Biochemist: A tyrosine stands out at this site, on a target helix with binder side chains gathered around it. The target is 4'-phosphopantetheinyl transferase from an unclassified Streptococcus, and the design is an 84-residue minibinder.

Here is the target: MIYGHGIDIQNFERTRVLLEKYDSIMVDLIYTENEWKFIKQCNTDCIFRATLLFSLKESASKALGTGFRGIKYSDIEIKIEKQAYILNIKEGLFKDNFNALLSFTCDRNNIYTSVILEVEYE

Here is the starting design: SRPKRLALLIFEEVDKVLPGNPAIQDAIENVEDYPRSITRVPIKATLKMAGVELTSRIGNLVEDVLDGDEDAAEAIMDEVRKVQ

In silico complex, binder last:
């Protein structure tokens, strides 16, 4: 059963500027320690990774129907497993267990993300 | 738009606490060009820079500002005024 769907667009240059201006404040606000390690591993893709993960969290918050009321960015964590992006919602925040379906694309300037949250029948 | 005007008011209040800060000036200069989904970050970041603790209550007020709630923006600005 589909619980919700969210979409989001984020600009690479705007993300870069915000990270420069706010530095550790934005990093600590948005990314988990594991996510930031993933972002920093790339020499040329750091802004791509940062923008993608930020946009996926925005899309997830819309799919949840909450925005960021009662949840933090760190309650939504993206991990890489076997070259796939996996989105997890912190256990215990919601009654339901979610399966997240992710999609994204980009052009020169922006990344576009989509998150569908499904709930499993018991 | 209303959410952007409210964000601008918050940034201007923080500017009184941290005058001349480049990140605050950037937020003031660019808020009209922010997409709605990105506006949350400069609001929360500038509040933290000003010394406002980002509690659940503050987080919920920020979401209300993004929905155009003028009372929520005033409540946030009151928190900024309390720091100084």
């Amino acid at each position: 059963m589909i619980y919700g769907h969210g979409i989001d667009i984020q600009n690479f240059e705007r993300t870069r500027v915000l990270l420069e201006k706010y530095d550790s404040i934005m990093v600590d606000l948005i990314y988990t320690e594991n996510e930031w390690k993933f972002i920093k591993q790339c020499n040329t893709d750091c802004i791509f990774r940062a923008t993608l993960l930020f946009s996926l969290k925005e899309s997830a918050s819309k799919a949840l129907g909450t925005g960021f009321r009662g949840i933090k960015y760190s309650d939504i964590e993206i991990k890489i497993e076997k070259q796939a992006y996996i989105l997890n919602i912190k256990e215990g925040l919601f009654k339901d267990n979610f399966n997240a379906l992710l999609s994204f694309t980009c052009d020169r300037n922006n990344i576009y993300t989509s998150v569908i949250l499904e709930v499993e029948y018991e | 738009s209303r959410p952007k005007r409210l964000a601008l008011l918050i940034f201007e209040e923080v500017d009184k606490v941290l005058p001349g800060n480049p990140a605050i000036q950037d937020a003031i200069e660019n808020v009209e060009d922010y997409p709605r989904s990105i506006t949350r970050v400069p609001i929360k970041a500038t509040l933290k820079m000003a010394g406002v603790e980002l509690t659940s209550r503050i987080g919920n007020l920020v979401e209300d500002v993004l929905d155009g709630d003028e009372d929520a923006a005033e409540a946030i600005m009151d928190e900024v005024r309390k720091v100084q």

Structural biologist: That is the target's Tyr22, which meets the binder's second and third helices. All the structures and changes in binding we discuss are computed, not measured.

Biochemist: The first round changes serine 56 to aspartate, in the binder's fourth helix. What happens?

Structural biologist: Predicted binding is improved. The serine has no lasting contact with the target, whereas aspartate forms a salt bridge with the target's Lys72. Giving that positive side chain a negative partner probably accounts for the gain. This design becomes the current lead, on which later replacements are made.

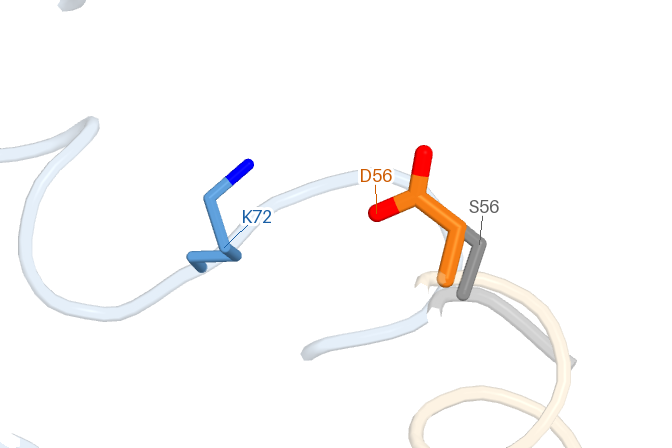
Serine 56 to aspartate beside the target's Lys72, with the old side chain gray, the new one orange and target residues blue. Only one of the repeated predictions is pictured each time, with dashes for its possible hydrogen bonds; the discussion ignores those that don't recur across predictions.

Biochemist: What about lysine 44 to leucine, in the third helix?

Structural biologist: Predicted binding is essentially unchanged, so lysine stays. Both residues rest against the target's Leu29. The hydrocarbon part of lysine seems to supply as much useful nonpolar contact as leucine does.

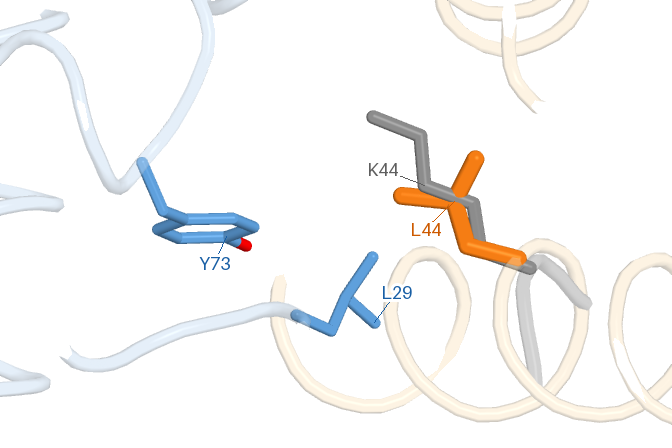
Lysine 44 to leucine, with the target's Leu29 and Tyr73.

Biochemist: And aspartate 26 to phenylalanine, in the second helix?

Structural biologist: By the model, the design is about as likely to bind as the current lead. The ring keeps aspartate's contact with the target's Lys21 and reaches its Val17, while the binder's Tyr34 settles against the target's Arg14. These added contacts bring no evident benefit, and the replacement is not kept.

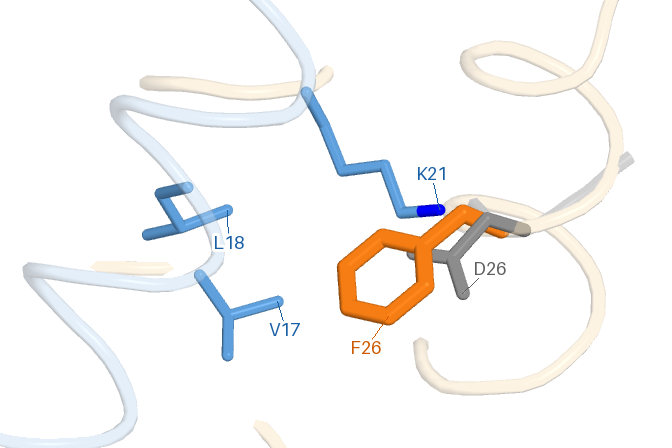
Aspartate 26 to phenylalanine, with the target's Val17, Leu18 and Lys21.

Biochemist: How does aspartate 64 to glutamine fare, in the fourth helix?

Structural biologist: It reduces predicted binding. Aspartate makes a salt bridge with the target's Arg69, but neutral glutamine finds no steady partner. That charge pair appears to matter even with other acidic binder residues nearby, so Asp64 stays.

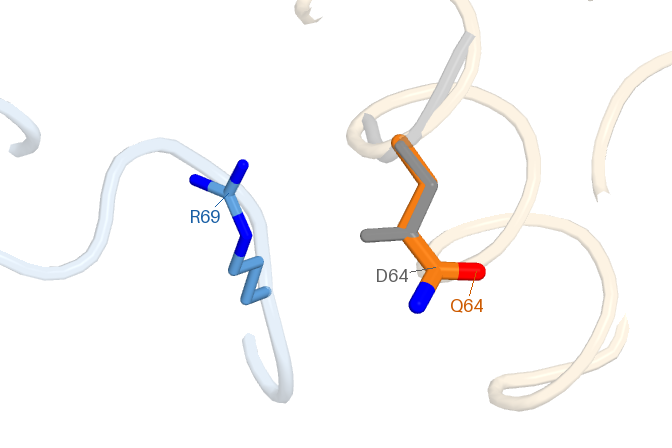
Aspartate 64 to glutamine, with the target's Arg69.

Biochemist: Back in the second helix, what comes of alanine 23 to tyrosine?

Structural biologist: The design is far less likely to bind, by the model. Alanine sits against the target's Tyr22. The new tyrosine also touches it, and both contacts the target's Lys21 and hydrogen bonds to its backbone. Elsewhere, though, the binder's Thr46 and Met49 lose the target's Tyr22, and its Lys48 loses the target's Ile25. The bulky ring probably pries the third helix away from this patch. Alanine stays.

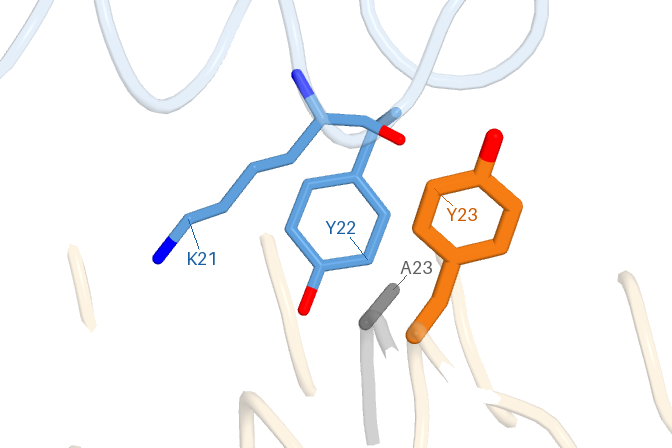
Alanine 23 to tyrosine, with the target's Lys21 and Tyr22.

Biochemist: The next round takes arginine 40 to phenylalanine, in the third helix. What is the result?

Structural biologist: Predicted binding is greatly reduced. Arginine forms a salt bridge with the target's Glu58, lies against its Phe68 and Tyr73, and hydrogen bonds to that tyrosine. Phenylalanine touches the target's Ile30, Phe54 and Tyr73 but can make neither polar interaction. The binder's Val41, Thr46 and Glu63 also lose contact with the target's Phe54, Tyr22 and Phe68, respectively. Despite its aromatic lining, this spot seems to need a charged hydrogen bond donor, and the current lead keeps arginine.

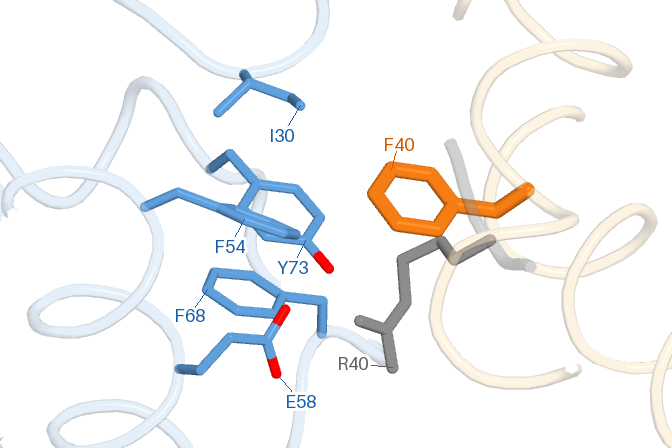
Arginine 40 to phenylalanine, with the target's Ile30, Phe54, Glu58, Phe68 and Tyr73.

Biochemist: What does serine 37 to glutamate do, in the same helix?

Structural biologist: The model makes this design less likely to bind. Serine hydrogen bonds to the target's Gln10 and touches its Glu58. Glutamate trades both for a salt bridge with the target's Lys62. The new pairing apparently cannot make up for the small hydroxyl's fit, and an acid near Glu58 may also be unwelcome. Serine remains.

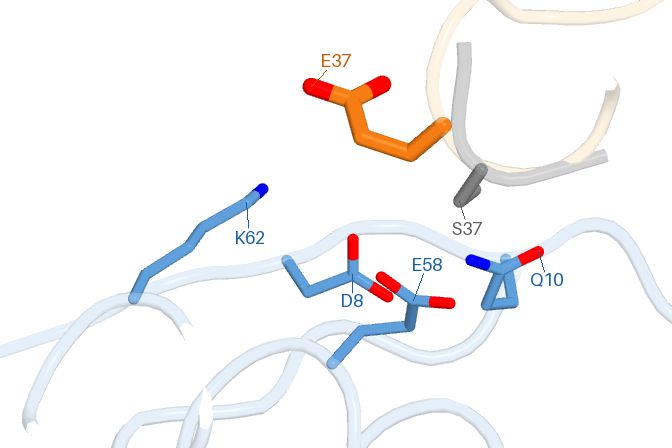
Serine 37 to glutamate, with the target's Asp8, Gln10, Glu58 and Lys62.

Biochemist: And aspartate 26 to threonine, in the second helix?

Structural biologist: Predicted binding is reduced, so aspartate stays. Either residue touches the target's Lys21, and the contacts don't explain the drop. Losing the charge is unlikely to be the whole reason, since phenylalanine is tolerated. Perhaps threonine, which branches close to the backbone, suits this stretch of helix poorly.

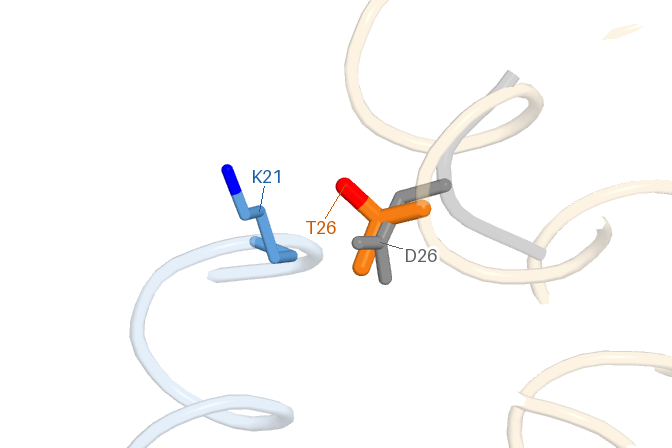
Aspartate 26 to threonine, with the target's Lys21.

Biochemist: What follows from asparagine 60 to leucine, in the fourth helix?

Structural biologist: There is no real change in predicted binding. Asparagine hydrogen bonds to the backbone of the target's Gly70, while leucine leans on the neighboring Arg69 instead. One contact may offset the other, and the current lead keeps asparagine.

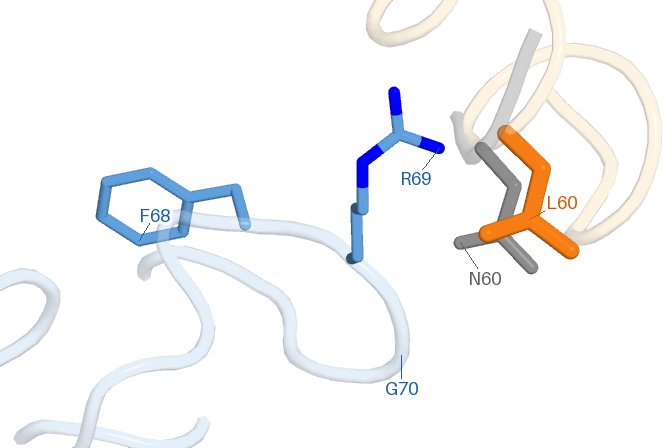
Asparagine 60 to leucine, with the target's Phe68, Arg69 and Gly70.

Biochemist: How about proline 42 to isoleucine, in the third helix?

Structural biologist: Predicted binding is greatly improved. Proline touches the target's Tyr22, and isoleucine keeps that contact while reaching its Leu18. Next door, the binder's Val41 gains the target's Leu18, Leu29 and Tyr73, although the binder's Thr46 parts from Tyr22. The larger hydrophobic side chain probably fills the space better, and removing proline's backbone constraint may help the helix settle in. This becomes the current lead, carrying both Asp56 and Ile42.

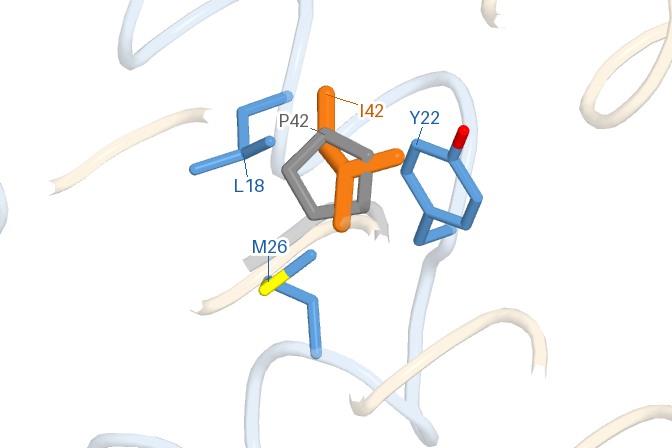
Proline 42 to isoleucine, with the target's Leu18, Tyr22 and Met26.

Biochemist: In the fourth helix, what happens with glutamate 63 to arginine?

Structural biologist: Binding becomes less likely, by the model. Glutamate lies against the target's Phe68 and Arg69. Arginine gains a hydrogen bond to the backbone of the target's Thr66, but brings its positive charge close to Arg69, which also loses its salt bridge with the binder's Asp67. Repulsion is the likely cost, and glutamate stays.

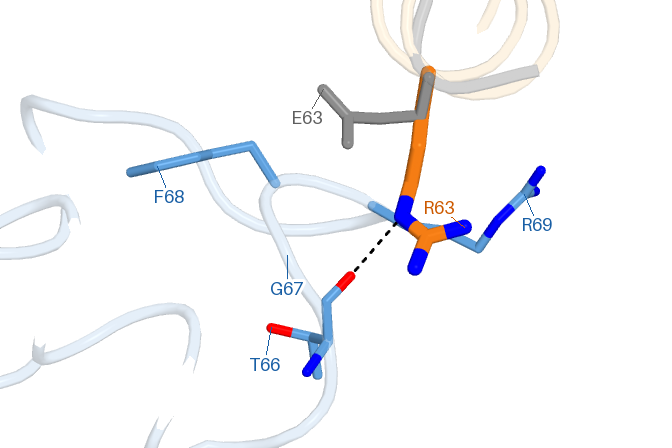
Glutamate 63 to arginine, with the target's Thr66, Gly67, Phe68 and Arg69.

Biochemist: And aspartate 67 to glutamate, a turn farther along?

Structural biologist: Predicted binding holds level. Aspartate has a salt bridge with the target's Arg69, whereas the longer glutamate only grazes it. This bridge seems more dispensable than the one from the binder's Asp64. The current lead is unaltered.

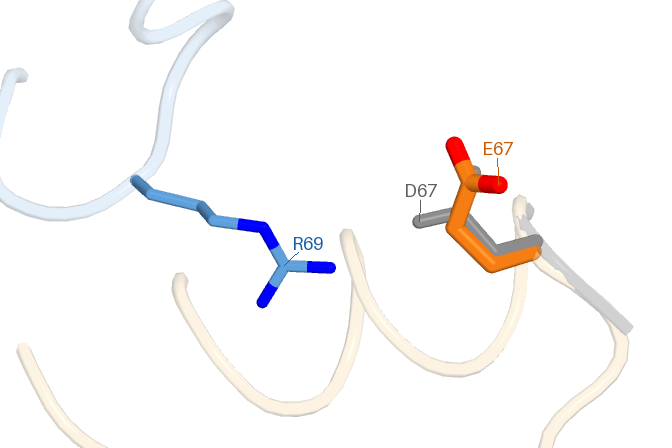
Aspartate 67 to glutamate, with the target's Arg69.

Biochemist: What does the round with lysine 48 to arginine show, in the third helix?

Structural biologist: The design is no more or less likely to bind, by the model. Both long, positive side chains lie against the target's Ile25, and arginine finds no additional partner. Lysine is retained.

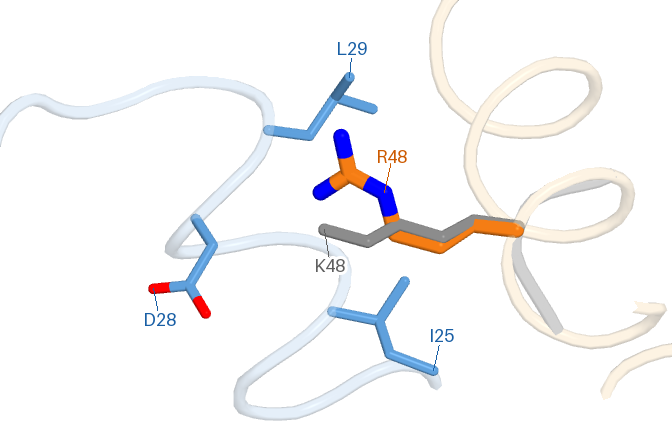
Lysine 48 to arginine, with the target's Ile25, Asp28 and Leu29.

Biochemist: And lysine 48 to leucine?

Structural biologist: That leaves predicted binding about the same too, and it is not carried forward. Leucine takes over the contact with the target's Ile25. Together, these rounds suggest that the position contributes nonpolar surface and that its charge matters little.

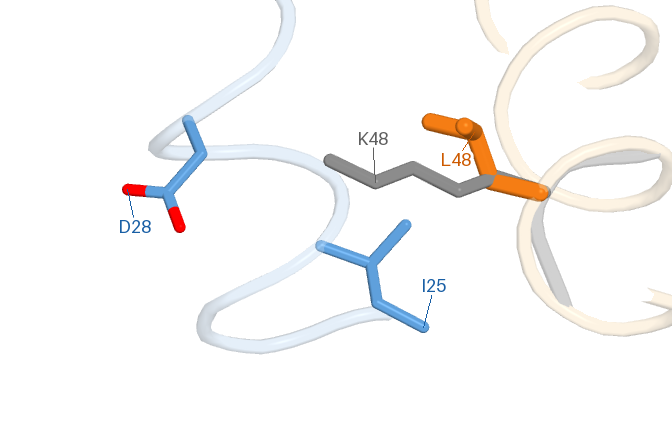
Lysine 48 to leucine, with the target's Ile25 and Asp28.

Biochemist: Earlier in that helix, how does isoleucine 38 to methionine do?

Structural biologist: Predicted binding hardly moves. Isoleucine touches the target's Arg14, Leu18 and Phe54, and methionine keeps all but Leu18. The target's Arg14 also gains a hydrogen bond with the backbone of the binder's Asp33 and loses contact with the binder's Pro35. These shifts may cancel out, and isoleucine stays.

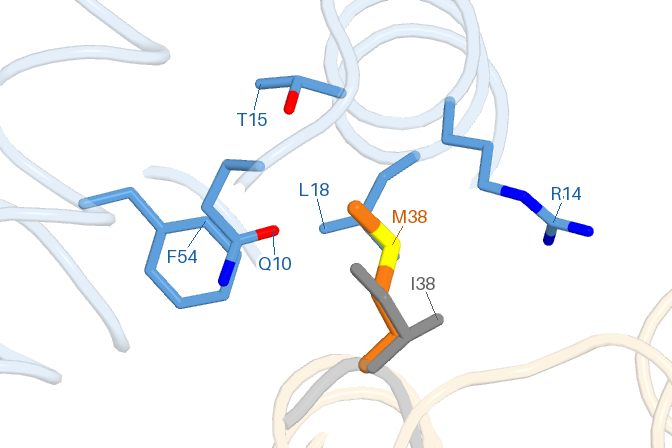
Isoleucine 38 to methionine, with the target's Gln10, Arg14, Thr15, Leu18 and Phe54.

Biochemist: What about alanine 45 to serine, also in the third helix?

Structural biologist: The model finds binding about equally likely. Serine sits against the target's Tyr22 as alanine does, presumably because it is nearly as small. The binder's Ala23 and Thr46 pick up the target's Lys21 and Tyr22, respectively, while its Val41 loses the target's Leu18. The current lead keeps alanine.

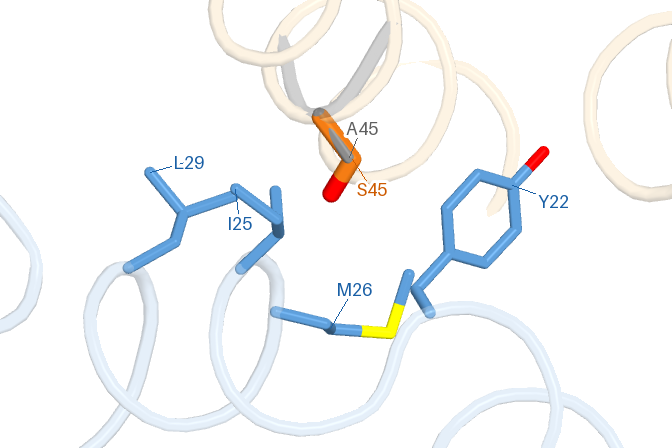
Alanine 45 to serine, with the target's Tyr22, Ile25, Met26 and Leu29.

Biochemist: In the second helix, what comes of aspartate 26 to glutamate?

Structural biologist: Predicted binding is effectively unchanged. In the current lead, aspartate both touches the target's Lys21 and forms a salt bridge with it. Glutamate does the same, so its extra length seems to offer nothing, and it is not adopted.

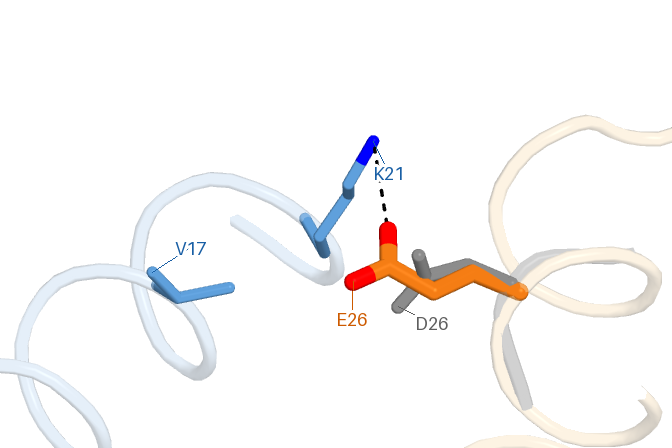
Aspartate 26 to glutamate, with the target's Val17 and Lys21.

Biochemist: And methionine 49 to leucine, in the third helix?

Structural biologist: It roughly matches the current lead in predicted binding. Both hydrophobic residues cover the target's Tyr22 and Ile25, and with leucine the binder's Thr46 regains its contact with that tyrosine. Either shape appears to serve, so methionine remains.

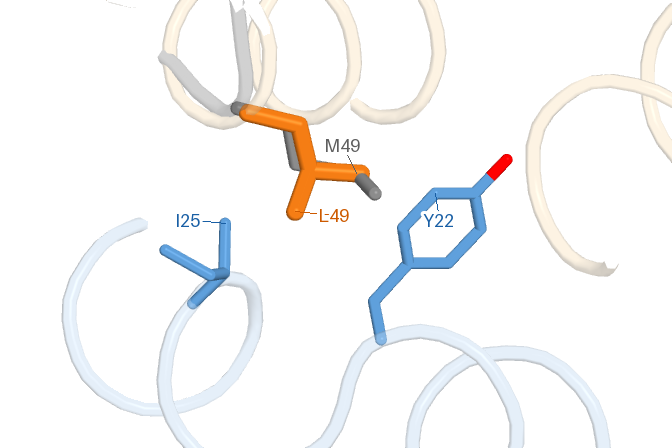
Methionine 49 to leucine, with the target's Tyr22 and Ile25.

Biochemist: What does isoleucine 38 to serine do, in the same helix?

Structural biologist: By the model, the design is about as likely to bind as before. Isoleucine's packing against the target's Arg14, Leu18 and Phe54 gives way to a hydrogen bond with Arg14, and the binder's Val41 loses Leu18. The new bond may compensate, or bulk here may matter less than it appears to. Isoleucine stays.

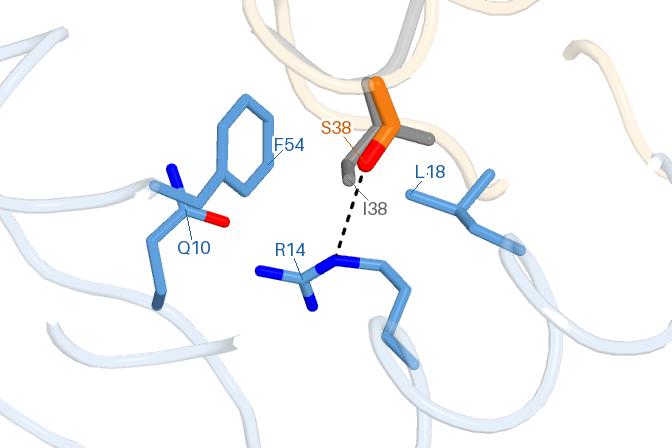
Isoleucine 38 to serine, with the target's Gln10, Arg14, Leu18 and Phe54.

Biochemist: Which design comes out best overall?

Structural biologist: The one combining serine 56 to aspartate with proline 42 to isoleucine. Its predicted binding is greatly improved over the start, and its interface is modelled with confidence.

Its sequence is: SRPKRLALLIFEEVDKVLPGNPAIQDAIENVEDYPRSITRVIIKATLKMAGVELTDRIGNLVEDVLDGDEDAAEAIMDEVRKVQ

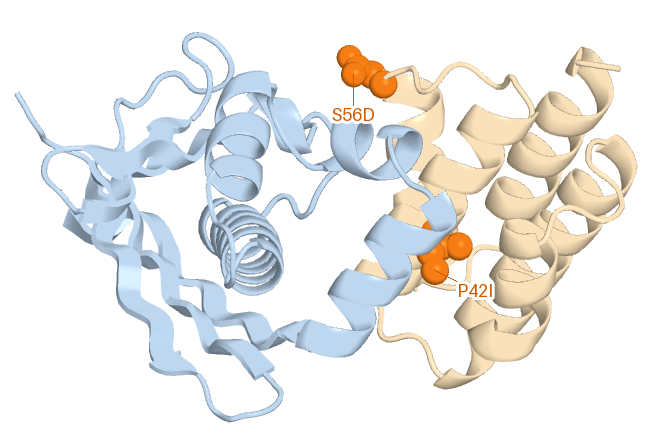
The whole final complex, with the target pale blue, the binder pale orange and the side chains that differ from the start as orange spheres.

Biochemist: So what does this target want from a binder?

Structural biologist: The predictions favor a third helix that lays hydrophobic side chains on the patch around the target's Leu18, Tyr22 and Phe54. Isoleucine at binder position 42 does far better than proline, and the neighboring Val41 is well embedded, though no round tests it. Beside them, the predictions favor the binder's Arg40, paired with the target's Glu58 and Tyr73, and its small, polar Ser37, facing the target's Gln10.

On the fourth helix they favor acids, particularly Glu63 and Asp64 near the target's Arg69. Aspartate at binder position 56 helps when introduced, although its salt bridge with the target's Lys72 is not among the final model's contacts.

The things to avoid in the binder are a bulky ring at position 23, threonine at 26, glutamate at 37, a nonpolar ring at 40, a positive charge at 63 and loss of the acid at 64. Positions 38, 44, 45, 48, 49, 60 and 67 tolerate the replacements tried, with no predicted gain. A new hydrogen bond or salt bridge can accompany reduced predicted binding, so each needs weighing against the contacts it displaces.